The target was homeobox protein HD-7 from Encephalitozoon cuniculi.

Target sequence: MEVQAVLGMILLFHPERCSKKPGEKVRKSEFQKEVLKKVYQATPYPTWENKIDIGILISLSPRAVDIWFQNKRHINKGKNQGVDEAVESRTIDLQTIMSIVESTLRY

Starting binder: SLTSAEIKSTLAKALSLIRIFKRIGMTQEVGQAVKLIGRFMVRERASPEIVRDVAEKVVDILKAPN

Backbone model:
Amino acid sequence: MEVQAVLGMILLFHPERCSKKPGEKVRKSEFQKEVLKKVYQATPYPTWENKIDIGILISLSPRAVDIWFQNKRHINKGKNQGVDEAVESRTIDLQTIMSIVESTLRY
Amino acid sequence: SLTSAEIKSTLAKALSLIRIFKRIGMTQEVGQAVKLIGRFMVRERASPEIVRDVAEKVVDILKAPN
């Protein structure tokens, strides 16, 4: 099987929302909030690529992720807990994002 | 850019996440994680050998009983 065909199948994979799962009442909004809070602790300024990757993993558009970070930064600025230079300069990678997601999941 | 070892380590973490999402019944997130793997492999120009290996592991995870 050609590598390009495999990549095409993976990239075009669009899972349907499945209603067959009785346990699918997982509280998605709480999962999303916890992931975003943990990412914010690592950096208040994720890159655009970070926002895409986060959004894919927690089912939010990168714009929705961006708005969440904008709002969070505004709240923290109002508390005069402004992000110091060290926190503002931190970058994160996909492996860190996935570790945060994993840590947020419960058995 | 990422080294081959970093690419493999990241893909291993993604596969681990797919197993967890599948086990706990988060089917939409399984599909999204598969999409993320594909995007990452294109972005990092993963070798054909890595792509084949990952694709086989994804299939195995999706076939496995819970």

All structures and binding effects described here were predicted by computation, and none was measured.

## Step 1: M26L and Q32W

The first mutations replaced binder Met26, which lay against target Phe31 and Leu105, and binder Gln32, which touched target Ile56. The predicted effect was slightly negative, so the starting binder remained the working design. Trp32 still met Ile56, but the binder shifted and Leu26 had no stable partner. Branched leucine may have lacked methionine's reach, although either mutation could have been responsible.

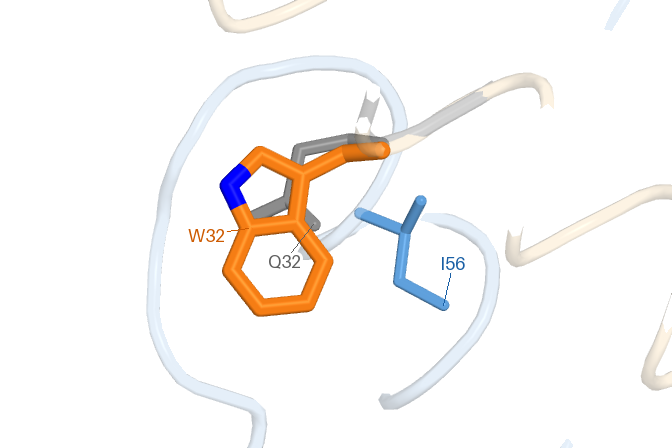
Q32W beside target Ile56, with the old side chain gray, the new one orange and the target blue. Only one of the repeated predictions is pictured each time, with dashes for its possible hydrogen bonds; only those that persist from model to model count as bonds in the text.

## Step 2: K13S, V42K and E49D

Binder Lys13 rested on target Met98 and formed a salt bridge with Glu102, while binder Val42 and Glu49 made no lasting target contact. The predicted effect was positive, and all three mutations were kept. Ser13 hydrogen-bonded to target Gln95, and the other two positions stayed uninvolved. A small hydroxyl side chain may have fitted this helix better, but its contribution was not isolated.

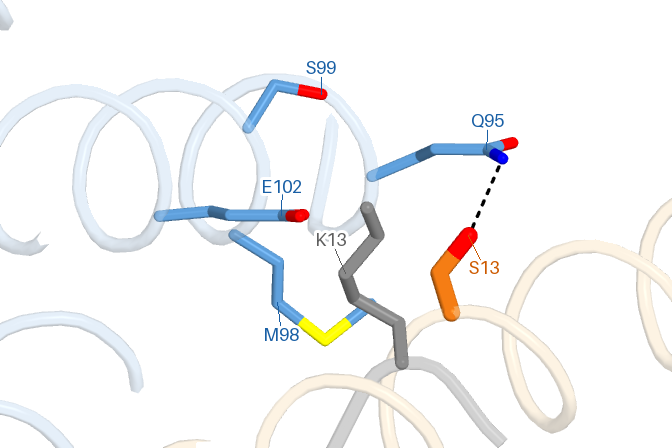
K13S with target Gln95, Met98, Ser99 and Glu102.

## Step 3: S16K, L17N and Q32K

Binder Ser16 grazed target Glu102, Leu17 lay against target Met98, Val101 and Glu102, and Gln32 met target Ile56. Replacing them had a negative predicted effect, and the set was dropped.

Lys16 gained a salt bridge to Glu102 but approached target Arg106. Lys32 likewise hydrogen-bonded to target Ser59 but neared target Lys28. Asn17 kept leucine's neighbours and bonded to the Met98 backbone. Charge repulsion and the cost of burying an amide plausibly outweighed the new bonds.

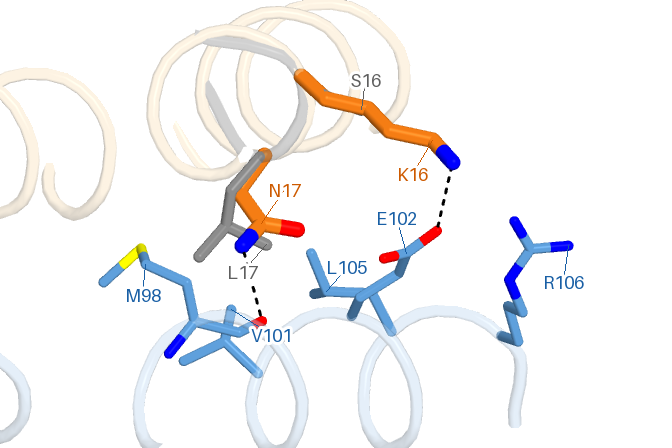
L17N and S16K with target Met98, Val101, Glu102 and Arg106.

## Step 4: S13N and Q28S

Binder Ser13 and Gln28 hydrogen-bonded to target Gln95 and Lys28, respectively. The prediction for this pair was negative, and the working design stood. Both bonds gave way to glancing contacts, probably because hydrogen bonding depends on reach and direction as well as polarity.

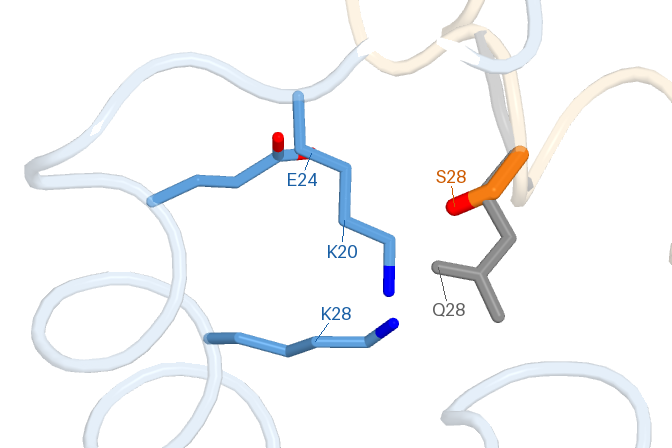
Q28S with target Lys20, Glu24 and Lys28.

## Step 5: A14V and M26I

Binder Ala14 sat against target Met98, and Met26 against target Phe31 and Leu105. The predicted effect was strongly negative, and neither mutation was kept. The binder could not be placed reliably, leaving no contacts to interpret. Valine may have crowded Met98, or isoleucine may have fitted the loop poorly.

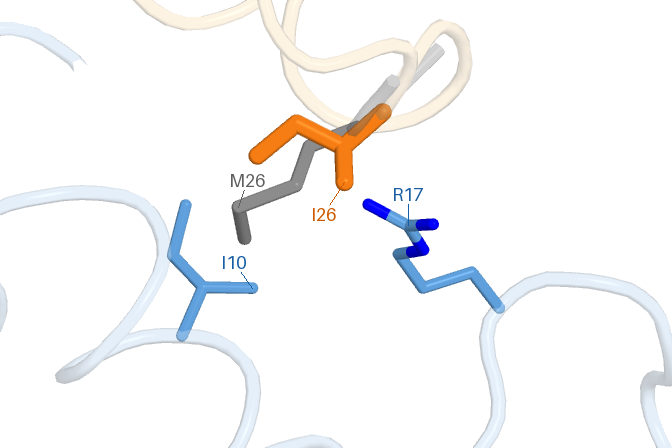
M26I with target Ile10 and Arg17.

## Step 6: S9T and A14Y

Binder Ser9 hydrogen-bonded to target Gln95, near the contact between Ala14 and target Met98. This pair was also discarded, with a large negative predicted effect and no dependable binding arrangement. Steps 5 and 6 both enlarged Ala14, which suggested a tight space, although each included a second mutation.

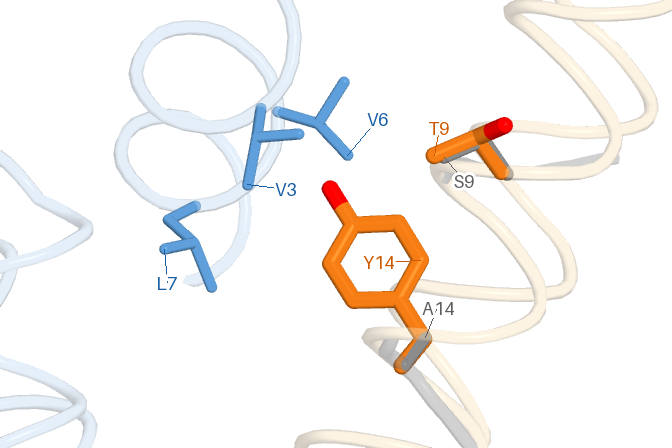
A14Y and S9T with target Val3, Val6 and Leu7.

## Step 7: F21Y and K35I

Binder Phe21 touched target Val101 and Leu105, whereas Lys35 had no regular partner. The predicted effect was positive, and both mutations entered the working design.

In a shifted arrangement, Tyr21 retained Leu105 and hydrogen-bonded to the backbone of target Leu57, while Ile35 met target Phe13. Binder Val58 and Val59 also reached target Val6 and Met1. Tyrosine adds a hydroxyl without giving up the ring, and isoleucine offers a nonpolar surface, so either could have helped.

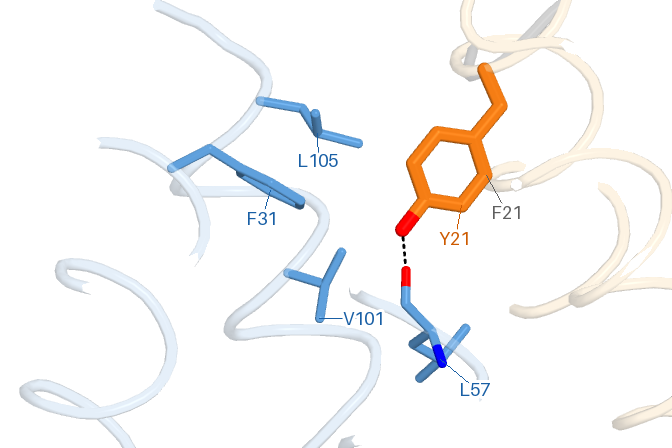
F21Y with target Phe31, Leu57, Val101 and Leu105.

## Step 8: I18M and A55T

Binder Ile18 had no consistent target contact, and Ala55 rested on target Leu7. The predicted effect was neutral, so the pair was left out. Met18 remained uninvolved, while Thr55 met target Ala5 and Met9. Elsewhere, new packing appeared as binder Gln32 lost its hydrogen bonds, and these changes may have cancelled.

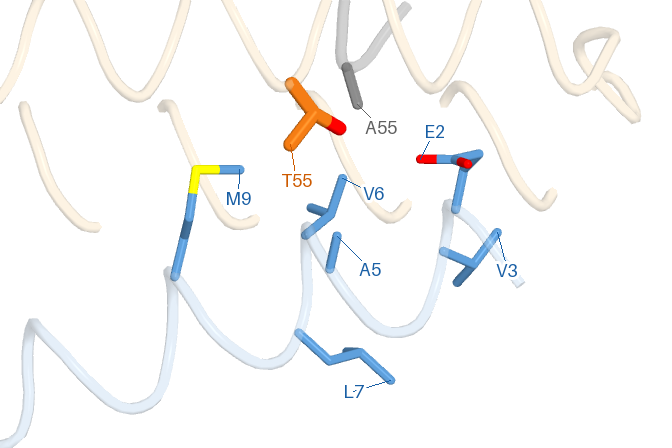
A55T with target Ala5, Val6, Leu7 and Met9.

## Step 9: I20W, R43K and A55F

Binder Ile20 contacted target Glu102 and Leu105, Arg43 formed salt bridges with target Glu49 and Asp53, and Ala55 touched target Leu7. A strongly negative predicted effect ruled out this set. No trustworthy placement emerged to show why. The large rings may have clashed, or lysine may have bridged the acids less well than arginine.

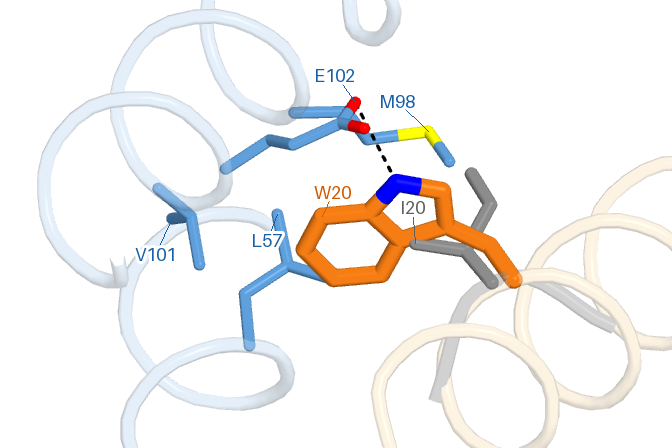
I20W with target Leu57, Met98, Val101 and Glu102.

## Step 10: V51I and A55T

Binder Val51 brushed target Leu7, against which Ala55 packed. Predicted binding was essentially unchanged, and the working design was retained. Ile51 met target Glu2, and Thr55 met target Val6 and Met9. Binder Val58 and Val59 lost their contacts and Ser13 its hydrogen bond, suggesting an exchange without net gain.

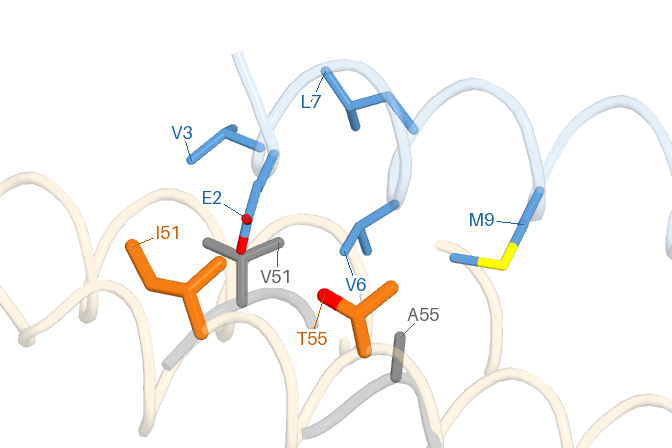
A55T and V51I with target Glu2, Val6, Leu7 and Met9.

## Step 11: L2K and A55T

Here the mutation of binder Ala55, beside target Leu7, accompanied one at Leu2, a loop residue without a target partner. The predicted effect was again neutral, and neither was adopted. Neither new side chain held a target contact, which suggested that the one made by Ala55 was dispensable.

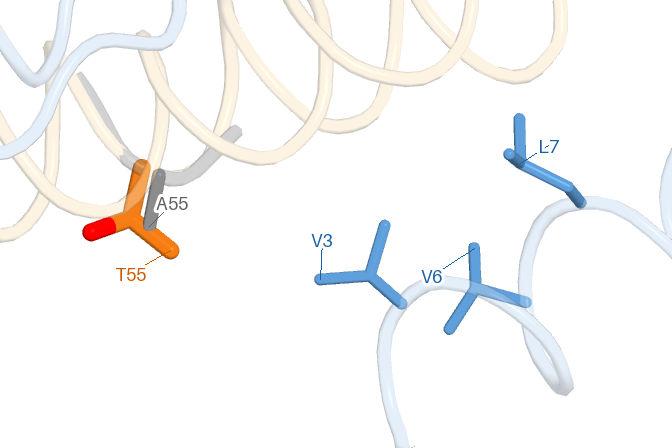
A55T with target Val3, Val6 and Leu7.

## Step 12: I35Y, R43Y and L62W

Binder Ile35 lay on target Phe13, Arg43 paired with target Glu49 and Asp53, and Leu62 skimmed target Met1. The prediction hardly moved, and the mutations were set aside. Tyr35 reached target Ile56 as well as Phe13, and Trp62 settled against Met1, but Tyr43 lost contact. Added packing may have offset the missing salt bridges.

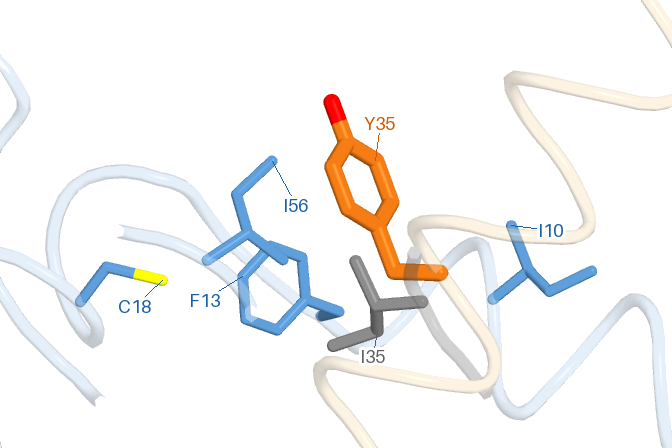
I35Y with target Ile10, Phe13, Cys18 and Ile56.

## Step 13: Q32N, A33M and A55T

Binder Gln32 touched target Ile56 and hydrogen-bonded to its backbone and to Ser59. Binder Ala33 had no steady partner, and Ala55 met target Leu7. The predicted effect was slightly positive, and all three mutations were carried forward.

The binder shifted, with Asn32 preserving glutamine's interactions, Met33 reaching target Leu57 and Thr55 only grazing target Val6. The new nonpolar contact at Met33 offered a plausible explanation, but no variant tested it alone.

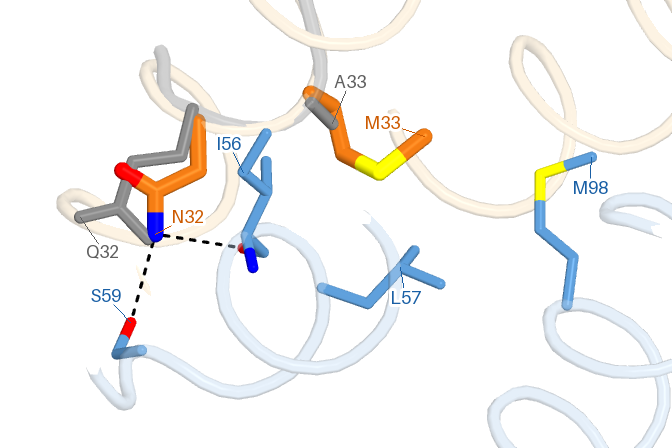
Q32N and A33M with target Ile56, Leu57, Ser59 and Met98.

## Step 14: I24E, R39M and L62Q

Binder Ile24 lightly touched target Leu105, and Leu62 rested on target Ile10. Binder Arg39 bridged target Glu49 and Asp53 while lying against Ile52. With a neutral predicted effect, the set was not kept. Glu24 had no stable contact, Met39 met target Ile56, and Gln62 brushed target Leu7. A shift brought binder Tyr21 and Met26 against target Val101 and Leu105, perhaps compensating for the lost salt bridges.

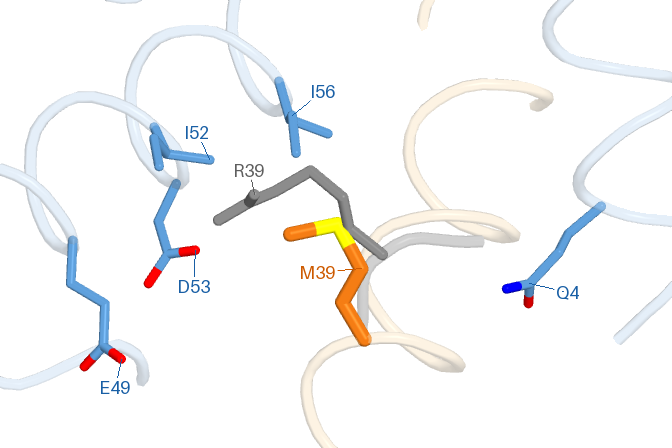
R39M with target Glu49, Ile52, Asp53 and Ile56.

## The final design

The best design came from step 13 and carried K13S, F21Y, Q32N, A33M, K35I, V42K, E49D and A55T. Its interface was confidently modelled, and the predicted effect relative to the start was strongly positive.

Final binder: SLTSAEIKSTLASALSLIRIYKRIGMTQEVGNMVILIGRFMKRERASPDIVRDVTEKVVDILKAPN

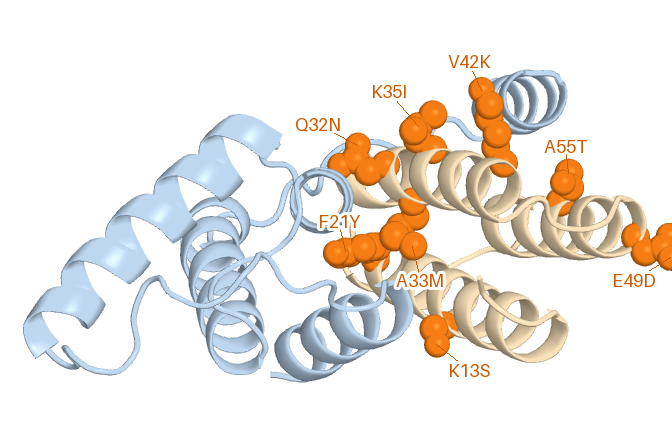
The final complex, with the target pale blue, the binder pale orange and the mutated side chains as orange spheres.

The predictions favored a nonpolar binder face, with Ala14, Leu17 and Ile20 along target Met98 to Leu105, and Met33, Leu36 and Phe40 over target Ile56, Leu57 and Leu94. Flexible binder Met26 reached target Phe31, and Tyr21 combined aromatic packing with a hydrogen bond to the target backbone.

Around this face, they favored polar groups of suitable length: binder Ser9 and Ser13 for target Gln95, Gln28 and Glu29 for target Lys28, and an amide at position 32 for target Ser59 and the Ile56 backbone. Binder Arg39 and Arg43 complemented target Glu49 and Asp53, although each could be replaced alongside other mutations without a net predicted loss.

As far as combined mutations could show, the predictions argued against enlarging binder Ala14, making Leu17 polar, branching at position 26, placing lysines near the target's positive charges, or adding large rings at positions 20 and 55 together.